Editing a minibinder against RNA polymerase subunit sigma-70 from Propionibacteriaceae

Target sequence: MTQTPSREETPVDRRDFDRFVTSRAGRLWRAAWFLTGDAHKSEDLVQTALTNAYPHYERLGDDESFEAYVRTAMYRSYVKWWRRRWNGEIPTQQLPDVAADRGITPARVDLARALADLPKMQRAVLVLRFYEDRSVAETAELLGISEGAVKTHSSRGCASLRRSTHLTEEVAP

Starting binder sequence: MKNVKKKAKELKEKVENEEIKKLVDELIEALDKGDLEKAEKVLLEALKKVFETGEVKDEVIKMIFFLIDTVGMMIEIEKNQ

The predicted pose of the binder on its target:
């Protein structure tokens, strides 16, 4: 005689954090990959962001707020890592571009190459503004720069992408 | 639901450039047929055209980035079978 479950409270999904991570880590990794151009830095960035966000999981409670928090943590970590390299700290070693090894499509490789040619701040602004759909104000807050600086970096980044040989056919002057 | 088709239709409404609109129509057809590889190629062509013309709103660029990522993820899911 098999026991049937009792009538109450199945703890349906105290695994919500694990499911959130499994379902969304790929998107987070791709955002990080557009920022870094480096698969290992991307993995580290995502893992650091999730670690930083984990204590807030139960407090925030809804997927929209928590996802936004994780992405914010990710970009703050990126800015910190950039500053540590800027300040002479030992950075994470740059690893070879692993785009093809990850099965990343040619379209996403071309986009990543175009972004990689940008100065780091322009790249960060474009990724936040366009890939992450952040406002000018949110982008400014995340990066610790003025809204005017965000607009300047965005304008210059777009102008550079307009002329990128990775997104347009080879038409080198 | 990440409604990739809904986003593609929204993109068409925001695009003013005729060449880009044509590419968005091709995107919608590819998505309707489940041809994800074609959809991604068309999205890259659209992105290239957006930067070449220089006339496109920020919102259009955002939508194209979102669609490239979403279609790429769908391709990855198929490869995990």
């Amino acid at each position: 005689m098999t026991q049937t479950p009792s009538r109450e409270e199945t703890p349906v999904d105290r695994r919500d954090f694990d499911r959130f991570v499994t379902s969304r880590a790929g998107r987070l990794w791709r955002a990080a990959w557009f920022l870094t151009g480096d698969a290992h830095k991307s993995e580290d960035l995502v893992q650091t962001a999730l670690t930083n966000a984990y204590p807030h999981y139960e407090r925030l409670g809804d997927d929209e707020s928590f996802e936004a928090y994780v992405r914010t943590a990710m970009y703050r970590s990126y800015v910190k890592w950039w500053r540590r390299r800027w300040n002479g700290e030992i950075p994470t070693q740059q690893l070879p571009d692993v785009a093809a090894d990850r099965g990343i499509t040619p379209a996403r490789v071309d986009l990543a190459r175009a972004l990689a040619d940008l100065p780091k701040m322009q790249r960060a602004v474009l990724v936040l503004r366009f890939y992450e759909d952040r406002s000018v104000a949110e982008t400014a807050e995340l990066l610790g720069i003025s809204e005017g600086a965000v607009k300047t970096h965005s304008s210059r980044g777009c102008a550079s992408l307009r002329r990128s040989t990775h997104l347009t056919e080879e038409v080198a002057p | 639901m990440k409604n990739v088709k809904k986003k593609a239709k929204e993109l068409k409404e925001k695009v003013e450039n005729e060449e880009i609109k044509k590419l968005v129509d091709e995107l919608i057809e590819a998505l309707d047929k489940g041809d994800l590889e074609k959809a991604e190629k068309v999205l890259l062509e659209a992105l290239k055209k957006v930067f070449e013309t220089g006339e496109v709103k920020d919102e259009v660029i955002k939508m194209i980035f979102f669609l490239i990522d979403t279609v790429g993820m769908m391709i990855e899911i198929e490869k995990n079978q």

No measurements lie behind this account; every structure and every effect on binding is a computed prediction.

1. With E52T in place, predicted binding was weaker than for the parent sequence, here the starting design. Glu52, on the binder's third helix, had only grazed the target's Arg162, and threonine made fuller contact with it. Elsewhere, however, the binder's Ile68 lost touch with target Arg108, and its Asp69 lost a hydrogen bond to target Tyr131. Those losses, or the removal of a negative charge near an arginine, may have outweighed the closer fit.

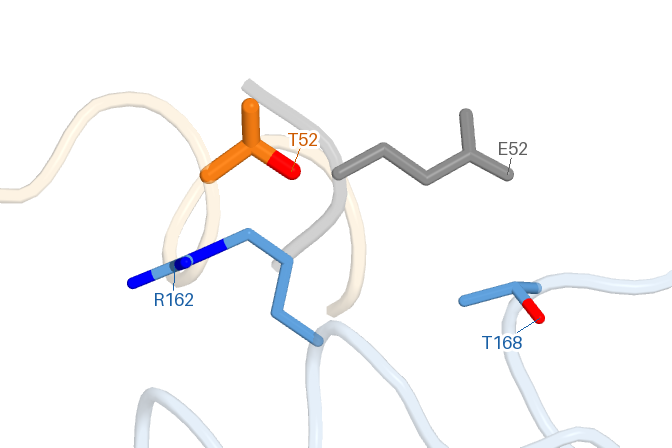
E52T beside target Arg162 and Thr168, with the old side chain in gray, the new one in orange and the target's residues in blue. Dashes in these pictures mark polar contacts in a single prediction; only those that persist from model to model count as bonds in the text.

2. With E40D, the modelled binder engaged the target less well than the parent sequence did. Glu40, also on the third helix, had hydrogen-bonded to the target's Thr105, rested against Thr105 and Ala107, and formed a salt bridge with Arg108. Aspartate kept the hydrogen bond and added one to the Ala107 backbone, but gave up the packing and the salt bridge. The charge was unchanged, so the missing methylene probably left the side chain too short for this site.

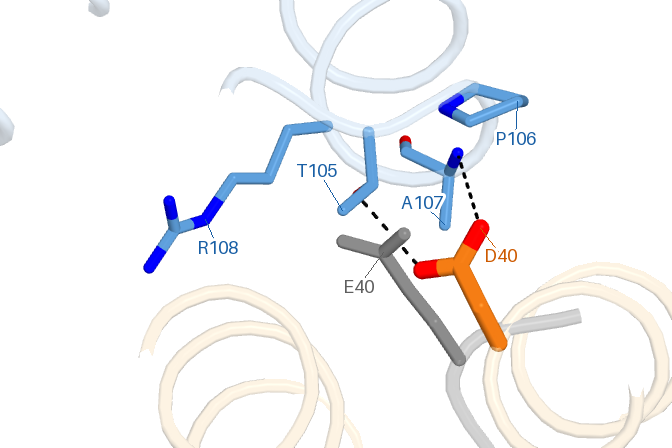
E40D with target Thr105, Pro106, Ala107 and Arg108.

3. The I61P edit hurt predicted binding badly. Ile61, on the binder's fourth helix, had made a hydrophobic contact with the target's Phe130, and the proline design could not be placed reliably on the target. Proline has no amide hydrogen to donate to a helix, so the edit may have distorted the backbone as well as removing a good partner for the aromatic ring.

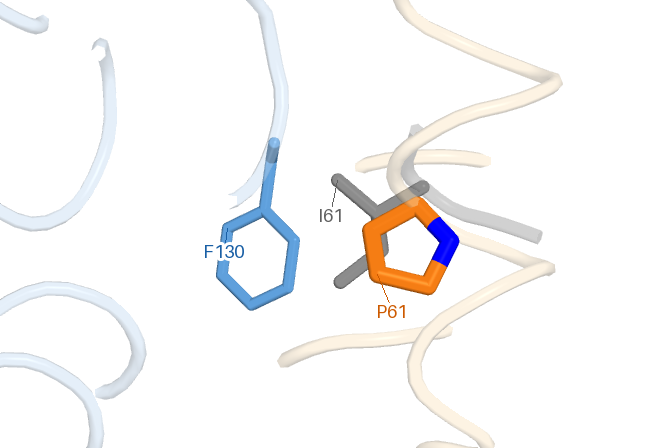
I61P next to target Phe130.

4. The predicted affinity of the G72Q design came out behind that of the parent sequence. Gly72, further along the fourth helix, lay just within reach of the target's Arg108. With glutamine there, the binding mode was too uncertain for contacts to be read. One plausible explanation is that the helix approached the target too closely here to leave room for a long side chain.

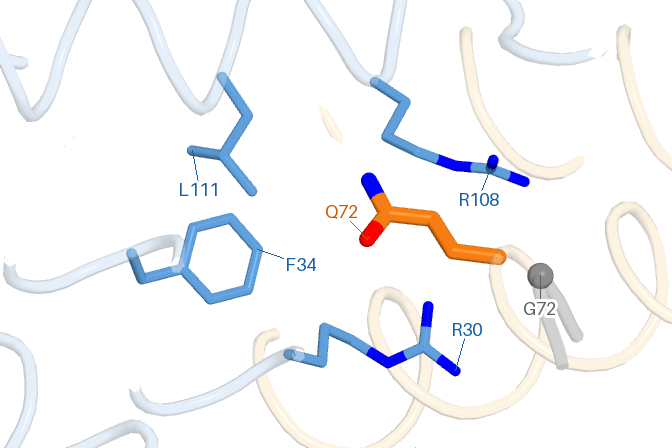
G72Q among target Arg30, Phe34, Arg108 and Leu111.

5. With K79Q in place, computed binding was about the same as for the parent sequence. Lys79, near the binder's C-terminus, only brushed Gly103 in a target loop, and glutamine did likewise. The positive charge seemed to matter little at this edge of the interface, and the edit was not kept.

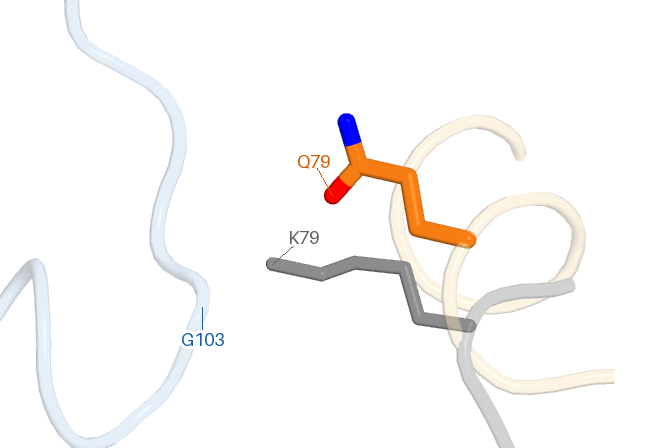
K79Q near target Gly103.

6. The D69Y design was predicted to engage the target far worse than the parent sequence. Asp69, on the binder's fourth helix, had formed a salt bridge with the target's Arg30 and had both hydrogen-bonded to and leaned against Tyr131. The tyrosine design gave no dependable model of the complex. A bulky, neutral ring could not replace the salt bridge, and it probably crowded a site suited to a small carboxylate.

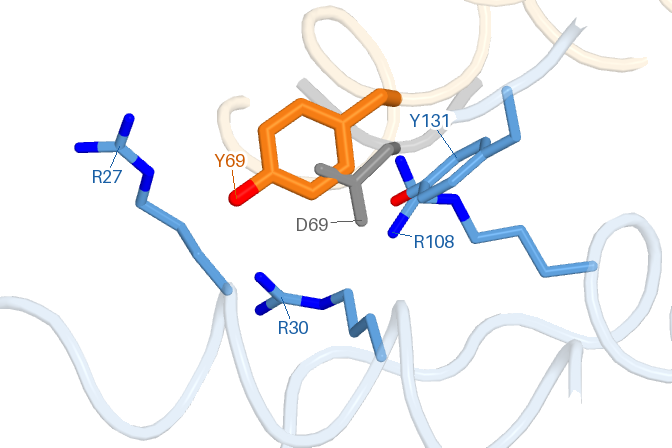
D69Y with target Arg27, Arg30, Arg108 and Tyr131.

7. The M73D edit helped predicted binding greatly. Met73, one helical turn beyond the binder's Asp69, had lain against the target's Arg27 and Arg30 without offering anything to their charges. Aspartate formed salt bridges with Arg30 and Arg108. The binder lost the contacts of Leu47 with target Leu111 and of Ile68 with target Arg108, but a carboxylate among these arginines appeared to be worth much more. This design became the parent sequence.

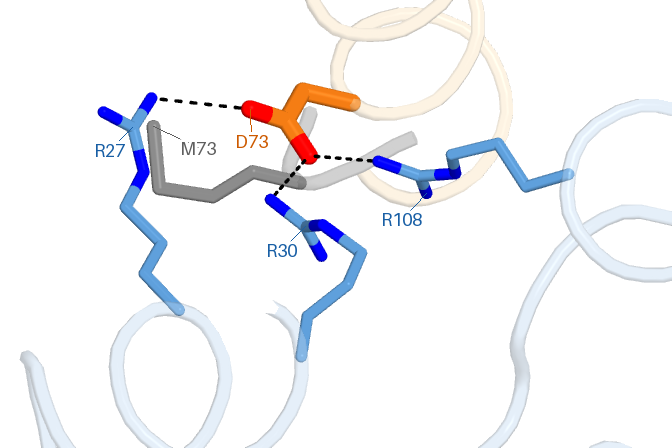
M73D facing target Arg27, Arg30 and Arg108.

8. Set against the new parent sequence, the D58I design came out far behind in predicted affinity. Asp58, early in the binder's fourth helix, had paired with the target's Arg129 in a salt bridge while touching Phe130. No trustworthy arrangement of the complex emerged with isoleucine. Although a hydrophobic side chain might seem a good match for Phe130, the result suggested that the charge pairing mattered more.

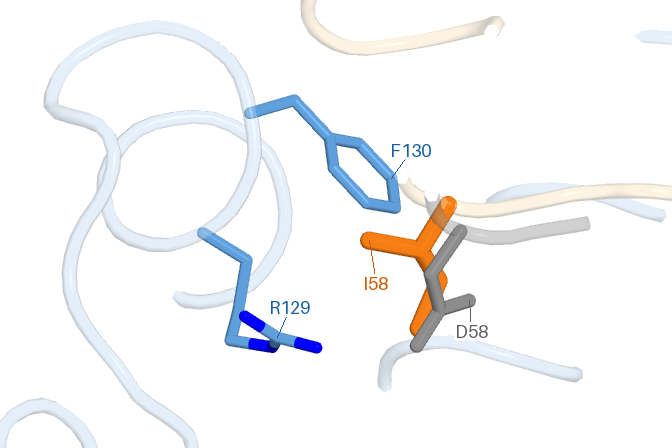
D58I beside target Arg129 and Phe130.

9. With D69E in place, predicted binding roughly matched that of the parent sequence. By now the binder's Asp69 had salt bridges to the target's Arg30 and Arg108, a backbone hydrogen bond with Arg108 and a hydrogen bond to Tyr131. Glutamate preserved all of these, though it no longer lay snugly against Arg30. The binder's Gly72 also lost its backbone hydrogen bond with Arg108, and its Glu76 came away from target Thr105. Taken with D69Y, this suggested that position 69 needed an acid but tolerated either length. Aspartate was retained.

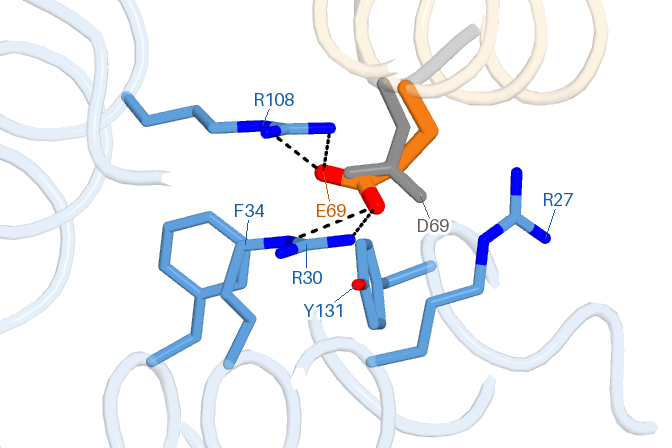
D69E with target Arg27, Arg30, Phe34, Arg108 and Tyr131.

10. With E76R, the target was engaged less well in the model than by the parent sequence. Glu76, late in the binder's fourth helix, had rested on Gly103 and Thr105 of the target's loop. Arginine kept the Gly103 contact and found a salt bridge with target Asp101, but left Thr105. The new ion pair evidently did not compensate, perhaps because the edit also put a positive charge near the target's arginine cluster.

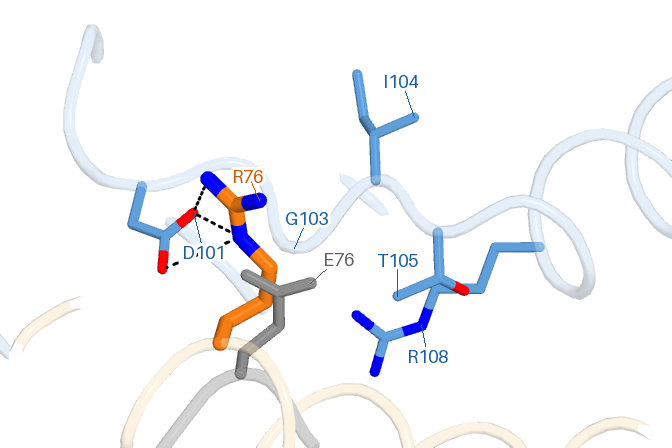
E76R along the target stretch containing Asp101, Gly103, Ile104, Thr105 and Arg108.

11. The E52Y edit hurt computed binding. In this parent sequence the binder's Glu52 sat against the target's Arg162, and tyrosine did the same. Other binder contacts disappeared, namely Phe51 with target Leu167, Glu76 with target Thr105, and the backbone hydrogen bond from Gly72 to target Arg108. As with threonine, touching Arg162 did not seem to make up for losing the acid.

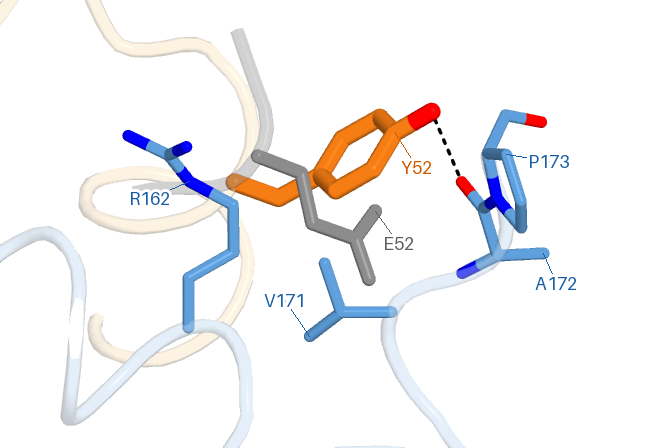
E52Y with target Arg162, Val171, Ala172 and Pro173.

12. In predicted affinity, the D73R design fell behind the parent sequence. The salt bridges from the binder's Asp73 to the target's Arg30 and Arg108 were gone, and the new arginine lay against Arg30, positive charge beside positive charge. The binder's Gly72 lost its backbone hydrogen bond with Arg108 too. Methionine and arginine could both touch Arg30, yet both trailed aspartate, which pointed to negative charge as the useful property here.

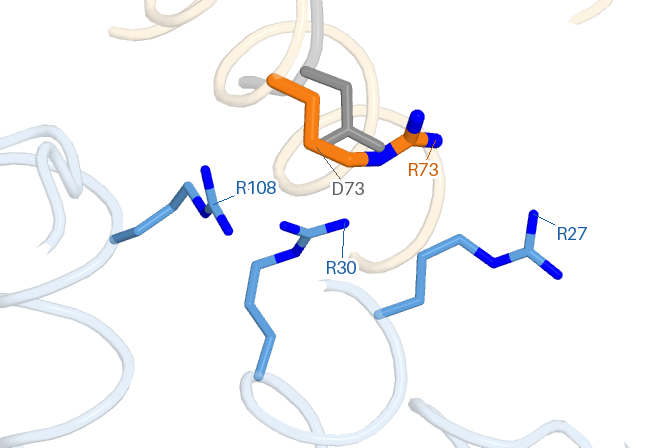
D73R facing target Arg27, Arg30 and Arg108.

13. With E40H in place, predicted binding was far weaker than for the parent sequence. The binder's Glu40, no longer bridged to Arg108 in this parent, had hydrogen-bonded to the target's Thr105 and nestled against Thr105 and Ala107. Histidine reproduced those contacts. The binder's Leu44 gained a contact with target Asp110, while its Gly72 lost the backbone hydrogen bond with target Arg108. These shifts did not explain so large a drop. Given the aspartate result, the site may have favored both the reach and the charge of glutamate.

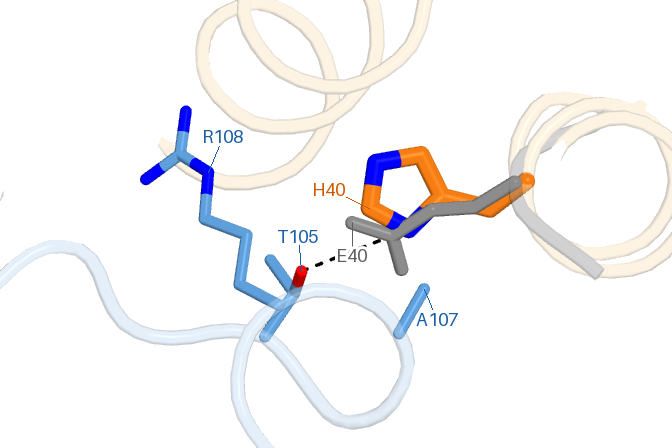
E40H with target Thr105, Ala107 and Arg108.

14. The E52V design was expected to engage the target less well than the parent sequence. Valine made only glancing contact with the target's Arg162, where glutamate had sat against it. The binder's Leu44 picked up target Asp110, and its Glu76 slipped off target Thr105. Valine is uncharged, short and a poor helix former, and any of these could have contributed.

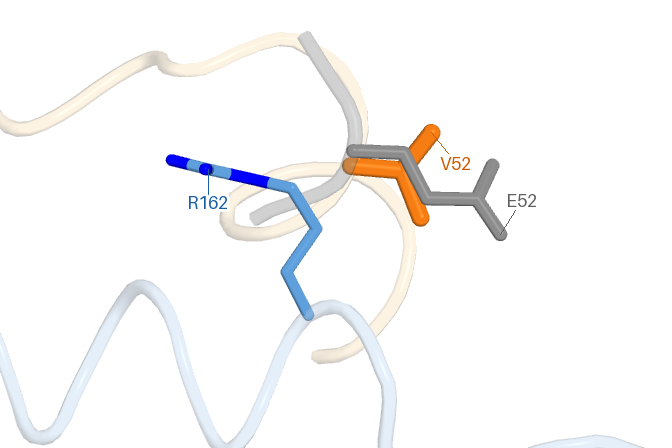
E52V near target Arg162.

15. The E52M edit hurt modelled binding. Methionine is long and comfortable in a helix, yet it scarcely reached the target's Arg162. The binder's Glu40 regained its salt bridge with target Arg108, while its Glu76 lost contact with target Thr105. Threonine, tyrosine, valine and methionine differ widely in shape but all lack the charge of Glu52. Attraction to Arg162 was therefore the simplest common explanation, although no salt bridge was seen there.

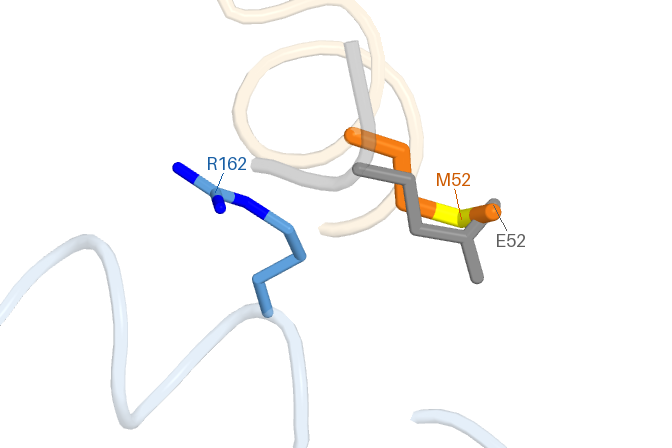
E52M near target Arg162.

16. The predicted affinity of the L43S design came out ahead of that of the parent sequence. Neither leucine nor serine at this position on the binder's third helix held a lasting contact with the target. The neighboring Leu44, however, gained a contact with the target's Leu167. The smaller side chain may have let the helix settle differently, but the contacts alone did not establish the cause. The edit was kept.

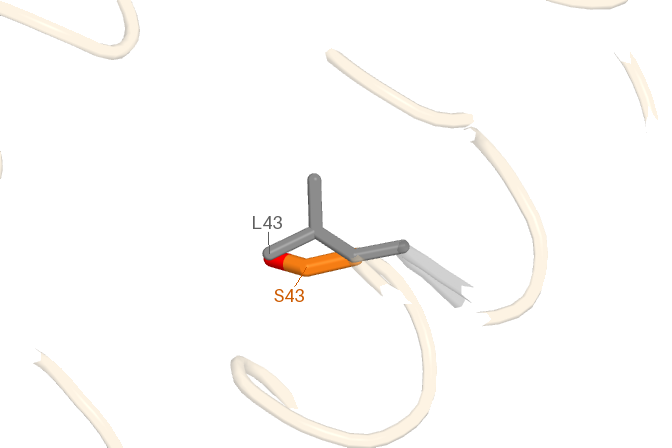
L43S, with no target residue close enough to be drawn.

The best design overall was M73D/L43S, which was predicted to bind far better than the starting design and gave a confidently modelled interface.

Final binder sequence: MKNVKKKAKELKEKVENEEIKKLVDELIEALDKGDLEKAEKVSLEALKKVFETGEVKDEVIKMIFFLIDTVGDMIEIEKNQ

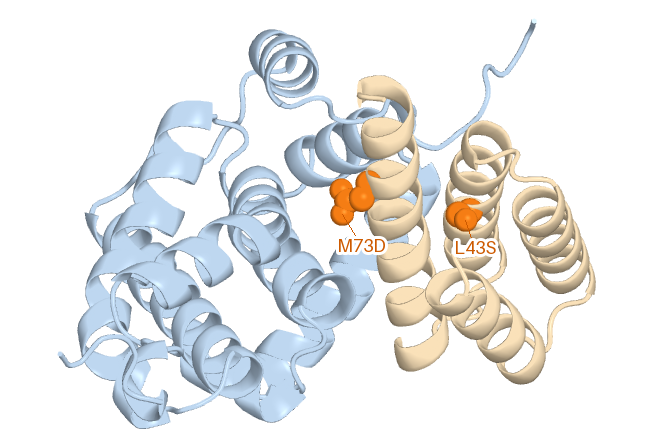
The final complex, with the target in pale blue, the binder in pale orange and the side chains changed by M73D/L43S as orange spheres.

Above all, the predictions favored acidic binder side chains opposite the target's arginines. Aspartate at position 73 and either acid at 69 suited the cluster of Arg27, Arg30 and Arg108, with 69 also hydrogen-bonding to target Tyr131. Asp58 paired with target Arg129, Glu52 was preferred near target Arg162, and glutamate was the best residue tried at 40 and 76, beside the target's Thr105 loop.

Hydrophobic binder residues supplied much of the remaining interface. Ile61 met target Phe130, Phe65 met Leu111, Phe130 and Tyr131, Phe51 met Cys158, Leu161, Arg162 and Leu167, and Leu44 met Ala107 and Leu167. Of these binder positions only 61 was edited, so the case for them rests mainly on modelled contacts, as does that for the binder's Lys62 and its salt bridge to target Asp133. In the binder, the predictions also favored glycine over glutamine at 72 and serine over leucine at 43, and were indifferent between lysine and glutamine at 79. They argued against proline in the fourth helix, positive charge facing the arginine cluster, and trading an interface acid for a neutral side chain, even one that made the same or closer contact.